# Side-chain replacements in a minibinder against an acyl-CoA thioesterase

The target is an acyl-CoA thioesterase from a Candidatus Rokubacteria bacterium.

Target sequence: MGGPSRRGTQVPRDHRSDRRLLEGVRLEGGTVAQSPQPRMTADAGMVTHTTTVKVRWGDTDPAGIVFYPRFYEWYDLGTESMFEALGQPWPEMFPREAIVGLPIVESGSTFMAPIRYGDVVSVRSTVAWVKEKTFRMEHEVTIGTTVCARGFEIRAWVARPADAGTSPRATPIPEHISRLLKARGRSDALDRS

Starting binder: MTVAELIAKVLEKSGLDLNKPGIREFKFKDGEFFSGGVSMTDPVIMVIIRKNNELSIELKFEL

Structure prediction before any mutation:
């Protein structure tokens, strides 16, 4: 059975539009007064799930430090693993719920300490809030007691369109899913059996 | 294209020195972006900040 084909094969990146991807570069003068502020609040959180990742050779740059985009793959993994621990593995949930997916509409991360080849990291993923059509995940990447990164994802619930020519749209999260995400407690406790 | 792939493309093409202090903002036009199997053609904004020895990278899409 094929693995996930997240690597859209080799649709080339835009060939001659690369400068459009860099439009608006500004080195100074722009003020983002607030860092991304997703602090995990262990006391106020809903579901919390921890995923362990062993850093592999291919995760690092030539200096032996984890390449920043890898963290976003770890956040994605953490979210998917949480759903699985809640009894909602995505390969079964998506067709059952008739959704296209849970696309990211906003994501960010702050990086405080480097991670190197051979490190074993914990990715603690917490549901920060659930709204009608969207929910927020907050992630904390640690090695022991050291916090290496904090990130977040805001994802939408997107139903499969009835007609093939119709664009997918965000739709309300089903109540039974919303209740799972709002349940208090640690989902990794469900894995101890 | 995943969020991780988009970030990787920006870092590769921009040649930014991520150790230098500063704020960089990237806007994307006329591109196609796919997130979770959904095509999103609205502008994507990415902000990269190096301040006080911390780096942050944030992306936002308009629905």
């Amino acid at each position: 059975m094929g693995g996930p084909s997240r690597r859209g094969t080799q649709v080339p990146r835009d060939h001659r539009s690369d400068r459009r991807l860099l439009e608006g570069v500004r080195l100074e003068g722009g003020t983002v007064a607030q860092s991304p502020q997703p602090r995990m609040t262990a006391d106020a959180g809903m579901v919390t799930h921890t995923t362990t990742v062993k850093v592999r050779w291919g995760d690092t740059d030539p200096a032996g430090i984890v390449f920043y985009p890898r963290f976003y793959e770890w956040y994605d993994l953490g979210t998917e693993s949480m759903f699985e621990a809640l009894g909602q593995p995505w390969p079964e949930m998506f067709p059952r719920e008739a959704i296209v997916g849970l696309p990211i509409v906003e994501s960010g991360s702050t990086f405080m300490a480097p991670i190197r080849y051979g490190d074993v990291v914990s990715v603690r993923s917490t549901v920060a809030w659930v709204k009608e059509k969207t929910f927020r995940m907050e992630h904390e990447v640690t090695i022991g007691t050291t916090v290496c990164a904090r990130g977040f994802e805001i994802r939408a619930w997107v139903a499969r369109p009835a007609d093939a020519g119709t664009s997918p749209r965000a739709t309300p999260i089903p109540e039974h899913i919303s209740r799972l995400l709002k349940a208090r407690g640690r989902s990794d406790a469900l894995d101890r059996s | 294209m995943t969020v991780a792939e988009l970030i990787a493309k920006v870092l590769e093409k921009s040649g930014l020195d991520l150790n230098k202090p500063g704020i960089r903002e990237f806007k994307f036009k006329d591109g196609e972006f796919f997130s979770g199997g959904v095509s999103m053609t609205d502008p994507v904004i990415m902000v990269i900040i190096r301040k006080n020895n911390e780096l942050s990278i944030e992306l936002k899409f308009e629905l």

Nothing here is measured in a lab: all structures and effects are computed predictions.

## Round 1: Ile23 to Thr and Glu58 to Arg

The binder's Ile23, in strand 1, only grazes target Val32. Its Glu58, in strand 5, lies against target Gly108 and Phe152, close to the like charge of target Glu106. Together, the replacements are predicted to stabilize the complex, and this design becomes the reference.

The pose shifts, and Thr23 has no steady target contact. Arg58 keeps the contacts with Gly108 and Phe152 and forms a salt bridge with Glu106. Turning repulsion into attraction is the likely benefit, although neither replacement is tested alone.

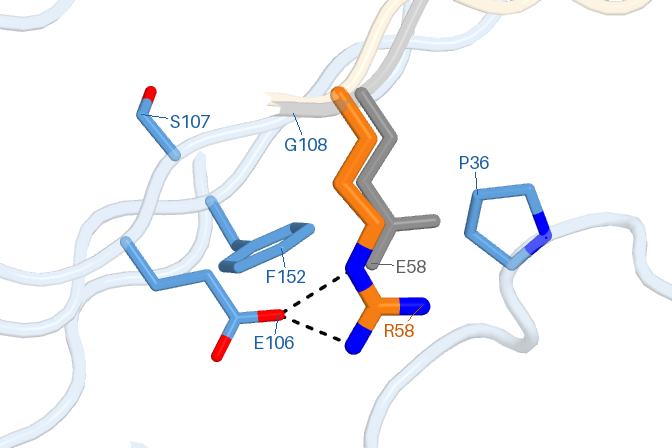
Glu58 to Arg near target Glu106, Gly108 and Phe152, with the old side chain in gray, the new one in orange and target residues in blue. Here and below, any dashes link polar atoms that lie close in one sampled model; the discussion ignores those that don't recur across predictions.

## Round 2: Gly36 to Val

Gly36 sits in a binder loop and has no lasting contact with the target. Valine here is predicted to destabilize the complex severely.

The variant cannot be placed with confidence, so there are no new contacts to read. Glycine allows backbone angles and close approaches that other residues do not, and this loop may need that freedom.

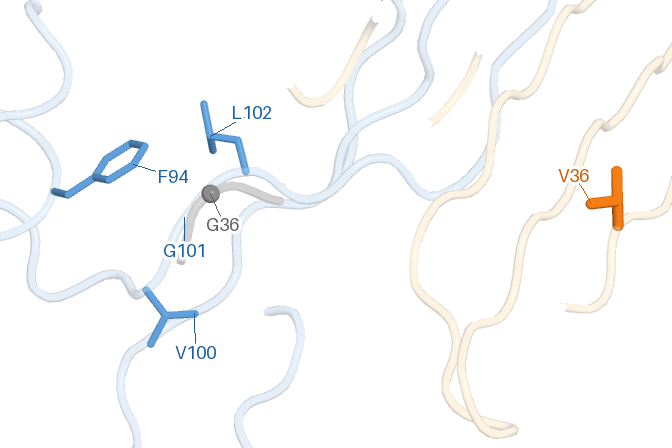
Gly36 to Val, laid onto the reference pose, with target Phe94, Val100, Gly101 and Leu102.

## Round 3: Val3 to Thr and Gly37 to Arg

Val3, in the binder's helix, rests on target Tyr72 and Ile104, while the loop residue Gly37 has no steady partner on the target. The pair is predicted to be harmful, and the reference stays.

In a shifted pose, Thr3 still reaches Tyr72 but loses Ile104, and Arg37 just brushes target Val100. Threonine trades a methyl group for a hydroxyl, which probably suits this nonpolar patch less well. Losing the loop glycine could also contribute.

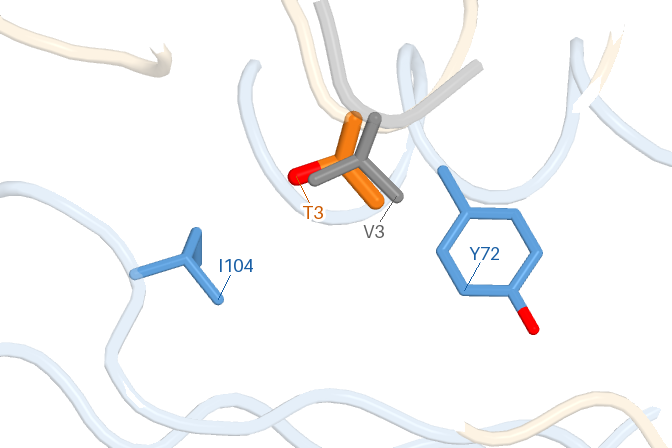
Val3 to Thr beside target Tyr72 and Ile104.

## Round 4: Glu25 to Lys

Glu25 belongs to binder strand 1 and does not steadily touch the target. Reversing its charge is predicted to be very harmful.

No reliable pose emerges, and the contacts do not explain why. The glutamate might support the binder's own fold.

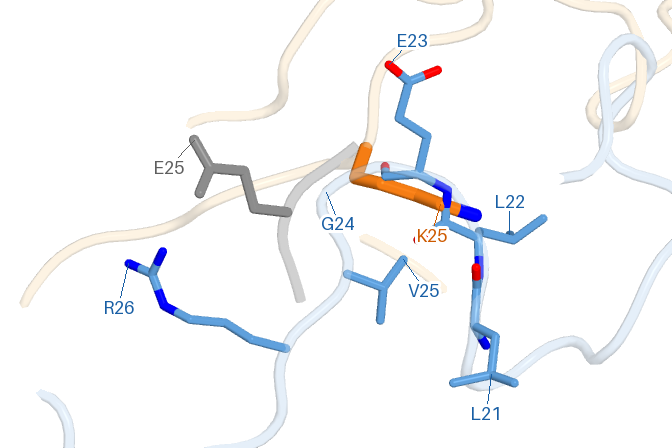
Glu25 to Lys, overlaid on the reference pose, with the target stretch from Leu21 to Arg26.

## Round 5: Lys9 to Glu

Lys9 is on the binder's helix, with no consistent target contact. This charge reversal is predicted to be harmless, but it offers no gain and is not kept.

The pose moves, yet Glu9 finds no steady partner either. Both residues suit a helix, and the position seems to accept either charge.

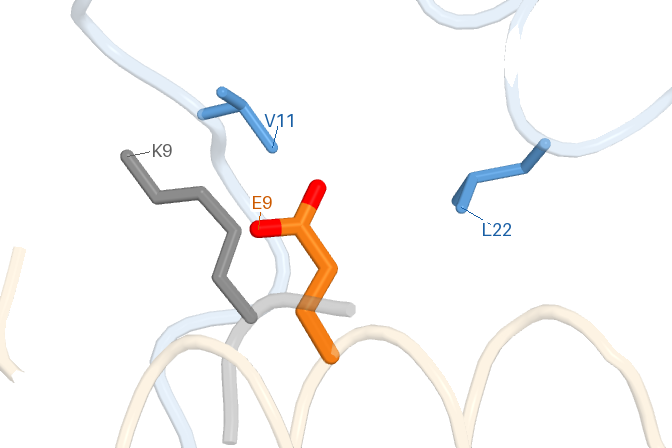
Lys9 to Glu with target Val11 and Leu22.

## Round 6: Lys51 to Arg and Leu55 to Glu

Lys51, in binder strand 4, has no stable target contact. Leu55, in strand 5, nestles against target Tyr68 and Phe111 and makes a backbone hydrogen bond with Phe111. The combination is predicted to destabilize the complex greatly and is dropped.

The binding pose becomes uncertain. Lysine to arginine preserves the charge, so suspicion falls on Glu55, which would put a carboxylate against two aromatic rings in place of a well-fitting hydrocarbon. The paired test cannot confirm this.

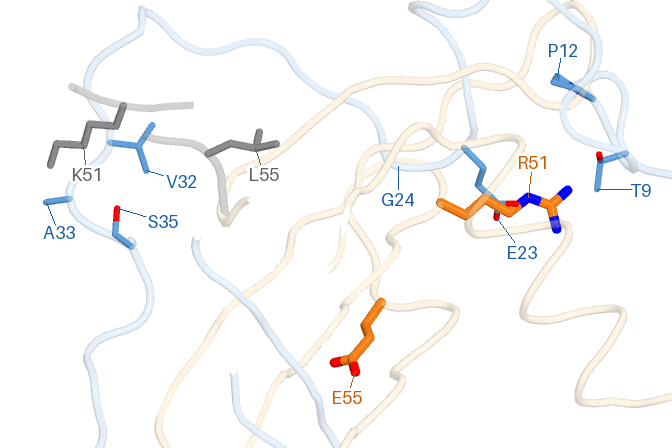
Leu55 to Glu and Lys51 to Arg, superposed on the reference pose, with target residues including Glu23, Val32 and Ala33.

## Round 7: Leu11 to Asn

From the binder's helix, Leu11 leans on target Pro69. Asparagine is predicted to do substantial harm.

This variant has no trustworthy placement on the target. A proline ring offers a nonpolar surface, which leucine probably covers better than a polar amide can.

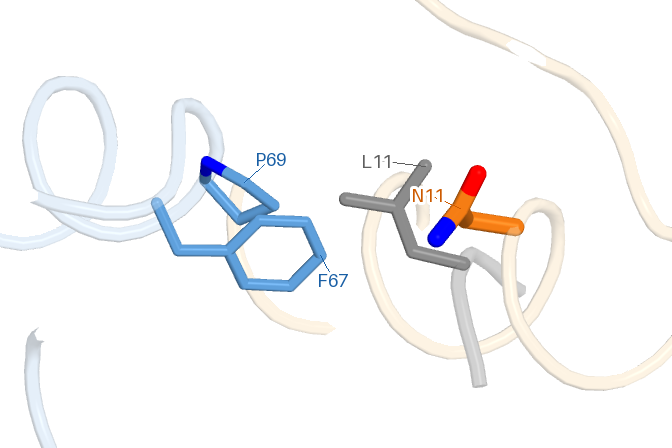
Leu11 to Asn next to target Phe67 and Pro69.

## Round 8: Pro21 to Asp

Pro21 lies in the loop after the binder's helix and holds no steady contact with the target. The replacement is predicted to destabilize the complex, so proline stays.

Asp21 also lacks a target partner, but the binder adopts a different pose. Local contacts do not account for this, though losing proline's rigidity may loosen the loop.

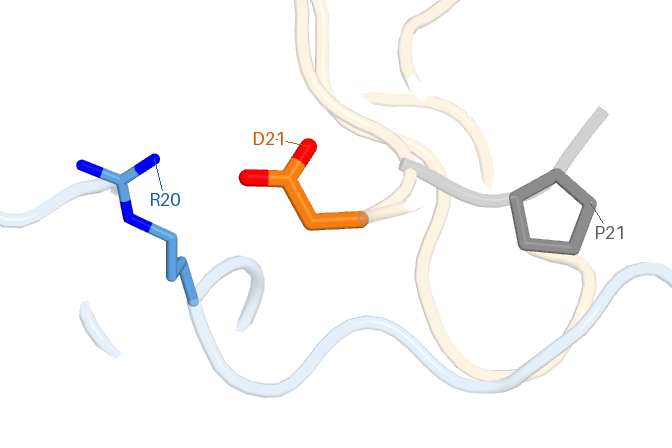
Pro21 to Asp near target Arg20, with the old binder laid onto the new pose.

## Round 9: Leu63 to Ile

Leu63, the binder's last residue, has no persistent target contact in the reference. Isoleucine is predicted to be neutral and is not carried forward.

With a shift in pose, Ile63 meets target Val105. The two side chains are similar in size and hydrophobicity, and one added contact at the chain's end apparently counts for little.

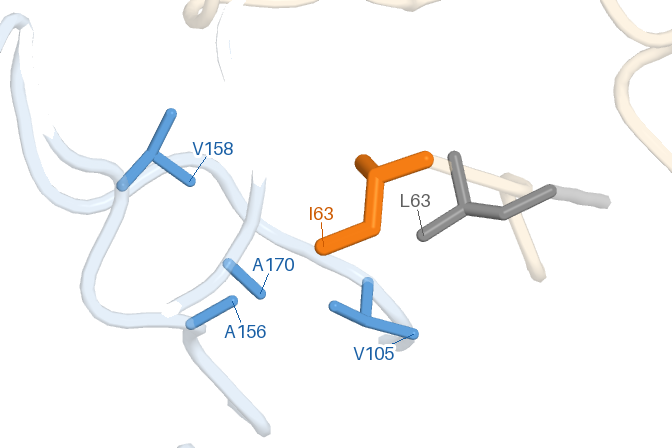
Leu63 to Ile among target Val105, Ala156, Val158 and Ala170.

## Round 10: Phe28 to Leu and Leu55 to Trp

Phe28, in binder strand 1, makes no steady contact with the target. Leu55 sits against target Tyr68 and Phe111, with a backbone bond to the latter. These replacements are predicted to be strongly destabilizing.

Leu28 gains no target contact. Trp55 retains Tyr68 and the backbone bond but no longer packs against Phe111, and in the shifted pose binder Ile57 loses its packing with target Tyr72. The indole may be too bulky for the site. Along with round 6, this suggests that position 55 needs both nonpolar character and the right size, although each test includes a second replacement and Leu28 could disturb the fold.

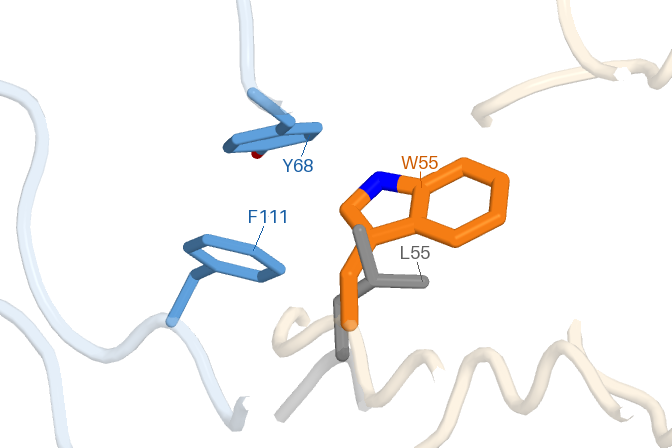
Leu55 to Trp beside target Tyr68 and Phe111.

## Round 11: Ile57 to Thr

Ile57, in binder strand 5, lies against target Tyr72 and Phe111. Its backbone hydrogen-bonds to Tyr72 and to the backbone of target Ser109. Threonine is predicted to be highly harmful.

No convincing pose is found. Threonine is also beta-branched and suits strands, so the likelier problem is that it is too small and polar to fill the space by the two rings.

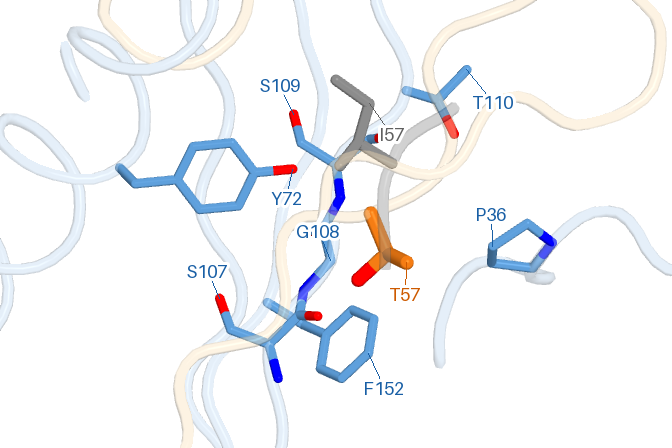
Ile57 to Thr, laid onto the reference pose, with target Tyr72, Ser109 and Phe111.

## Round 12: Asp42 to Pro

Asp42 is in the binder loop after strand 3, without a regular target contact. Proline is predicted to be helpful, and the variant becomes the reference.

Pro42 has no steady target contact itself, but the pose adjusts. Binder Gly36 gains a backbone hydrogen bond with target Leu102, and binder Val38 settles against target Gly101 and Pro103. Proline may stiffen the loop in a shape that presents these nearby residues better.

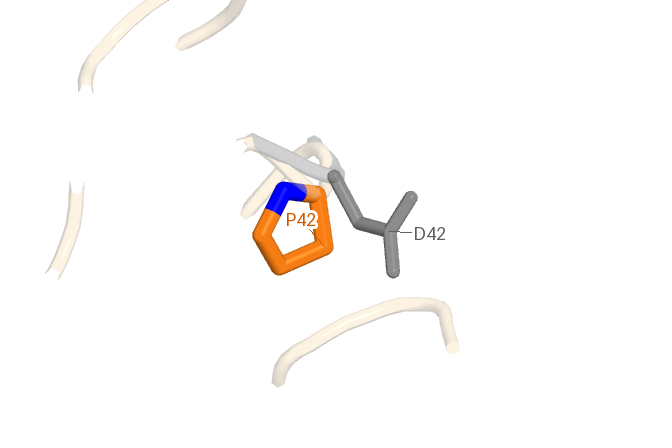
Asp42 to Pro, with the old binder laid onto the new pose and no target residue close enough to draw.

## Round 13: Leu16 to Arg and Ser35 to Ala

The binder loop residue Leu16 has no steady target partner. Ser35, in strand 2, touches target Pro103 and hydrogen-bonds to the backbone of target Ile104. A large destabilization is predicted for the pair, which is discarded.

Arg16 picks up no contact, and Ala35 keeps Pro103 but loses the hydrogen bond. As the pose shifts, binder Gly36, Val38 and Leu63 let go of target Leu102, Gly101 and Val105, respectively, while binder Ser56 gains a hydrogen bond to target Thr110. The serine hydroxyl plausibly anchors the segment around it, but Arg16 may share the blame.

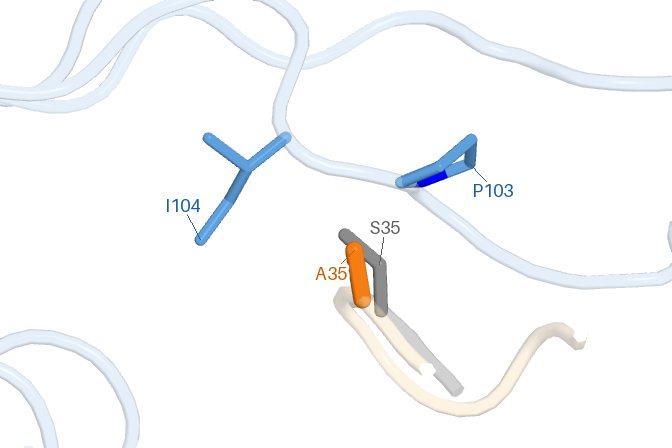
Ser35 to Ala by target Pro103 and Ile104.

## Round 14: Gly36 to Leu

In the current reference, binder Gly36 makes a backbone hydrogen bond with target Leu102. Leucine is predicted to destabilize the complex sharply.

As with valine, the pose is unresolved. Leucine is not beta-branched, so branching next to the backbone cannot be the whole story. The loop probably needs glycine's flexibility or its lack of a side chain.

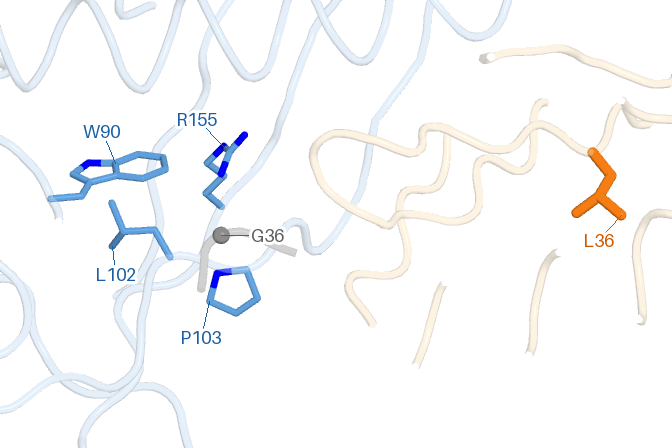
Gly36 to Leu, overlaid on the reference pose, with target Trp90, Leu102, Pro103 and Arg155.

## Round 15: Glu54 to Asp and Lys60 to Asn

Both residues are in binder strand 5, where Glu54 rests on target Thr110 and Lys60 on target Glu106. Replacing them together is predicted to be very harmful.

The variant yields no dependable pose. Aspartate and asparagine are shorter and generally less comfortable in strands, and Asn60 also removes a positive charge beside Glu106. Either replacement, or both, could be responsible.

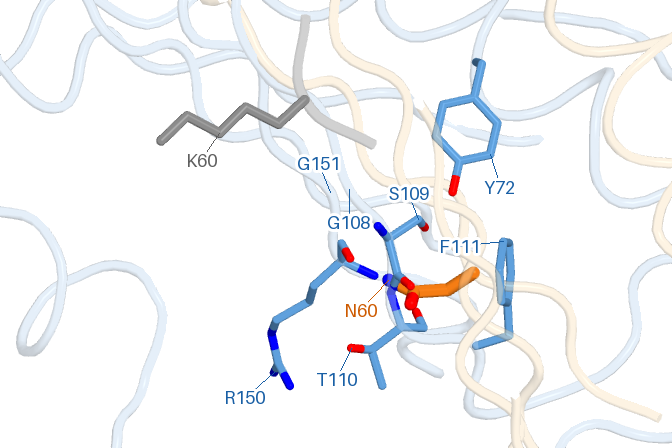
Lys60 to Asn, superposed on the reference pose, with target Tyr72 and Gly108 through Phe111.

## Round 16: Gly31 to Ile

Gly31, in the loop between binder strands 1 and 2, has no steady contact with the target. Isoleucine is predicted to stabilize the complex, making this design the reference.

The pose shifts, but Ile31 has no steady target contact either, so the interface does not explain the gain. An effect on the loop's shape is possible. Unlike Gly36, this glycine appears dispensable.

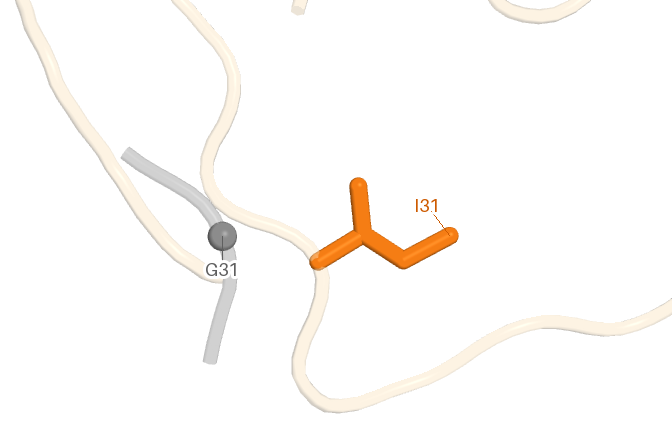
Gly31 to Ile, with no target residue near enough to be drawn.

## Round 17: Leu11 to Gln and Phe34 to Tyr

Binder Leu11 now lies against both Tyr68 and Pro69 of the target, while Phe34, in strand 2, has no lasting target contact. The two replacements are predicted to cause considerable harm and are not kept.

Gln11 stays on Tyr68 and hydrogen-bonds to its backbone, but loses Pro69. Tyr34 makes no steady contact. In the shifted pose, binder Ile7 and Leu16 reach target Tyr68, and binder Ser56 bonds to target Thr110. Meanwhile, binder Ala8, Leu18 and Val38 lose target Phe67, Tyr68 and Gly101, respectively. As with asparagine, an amide at position 11 seems a poor substitute for nonpolar packing, even with a new hydrogen bond, though Tyr34 may contribute.

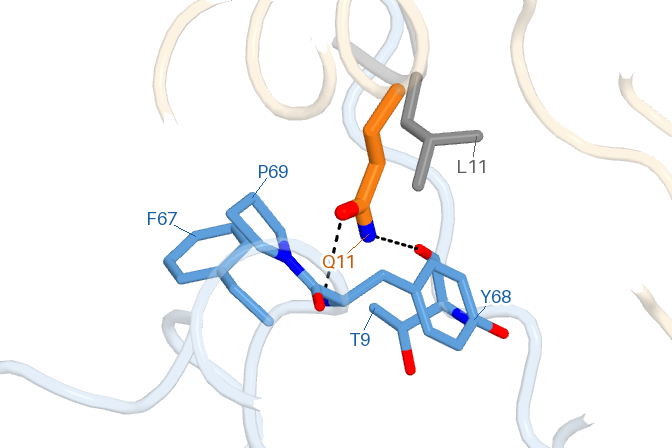
Leu11 to Gln with target Phe67, Tyr68 and Pro69, the old binder laid onto the new pose.

## Round 18: Lys13 to Glu

Lys13 is near the end of the binder's helix and has no steady target partner. The replacement is predicted to be harmless, with no real benefit, so the reference stands.

After a shift in pose, Glu13 only skims target Leu21 and Leu22. Such light contact with uncharged residues probably gives little reason to prefer either charge.

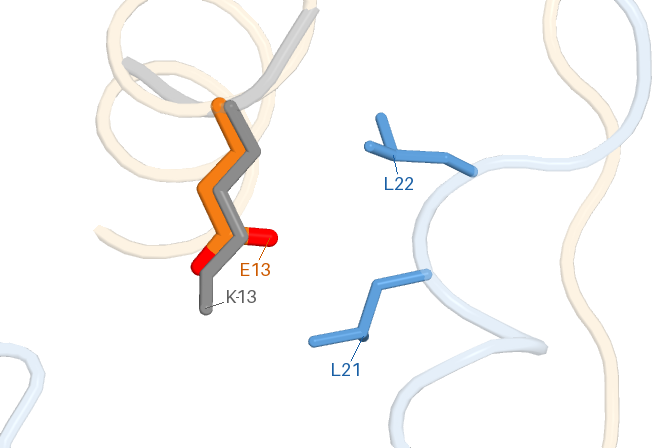
Lys13 to Glu near target Leu21 and Leu22, with the old binder laid onto the new pose.

## The resulting design and what the target wants

The best design is the reference from round 16, which carries Ile23 to Thr, Gly31 to Ile, Asp42 to Pro and Glu58 to Arg. Its complex is predicted to be far more stable than the starting one, with a confidently modelled interface.

Final binder: MTVAELIAKVLEKSGLDLNKPGTREFKFKDIEFFSGGVSMTPPVIMVIIRKNNELSIRLKFEL

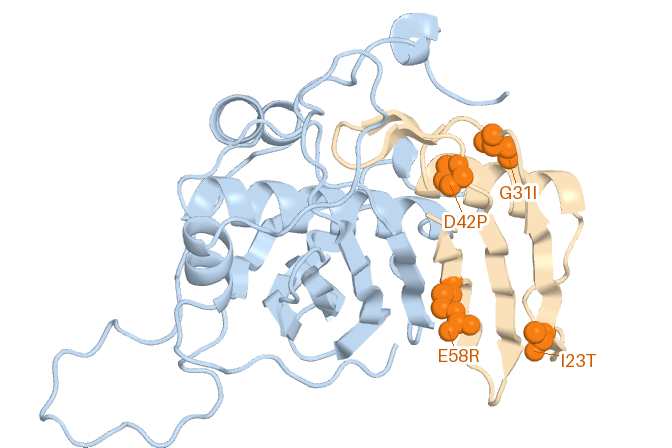
The whole final complex, with the target in pale blue, the binder in pale orange and the side chains that differ from the start as orange spheres.

The predictions favor a binder that pairs a strand with the target's. Binder residues 55, 57, 59 and 61 make backbone bonds to target Phe111, Ser109, Ser107 and Val105. Along this strand, they favor medium-sized aliphatic side chains, Leu55 and Ile57, against target Tyr68, Tyr72 and Phe111. Long, positive side chains at 58 and 60 appear to suit target Glu106, although Arg58 shows packing there without a steady salt bridge in the final model.

On the helix, the predictions favor a nonpolar face. Binder Val3, Ala4, Ile7, Ala8 and Leu11, joined by the loop's Leu18, cover target Phe67, Tyr68, Pro69, Tyr72 and Glu73. Along target Val100 to Ile104, they favor the hydroxyl of binder Ser35, glycine at 36 and nonpolar packing from Val38 and Met40. Proline at 42 and isoleucine at 31 seem to help indirectly.

The clearest things to avoid, from single replacements, are valine or leucine at 36, polar residues at 11 and 57, lysine at 25 and aspartate at 21. Paired replacements argue more tentatively against charge or extra bulk at 55, threonine at 3, alanine at 35 and shorter side chains at 54 and 60. Positions 9 and 13 are predicted to tolerate either charge.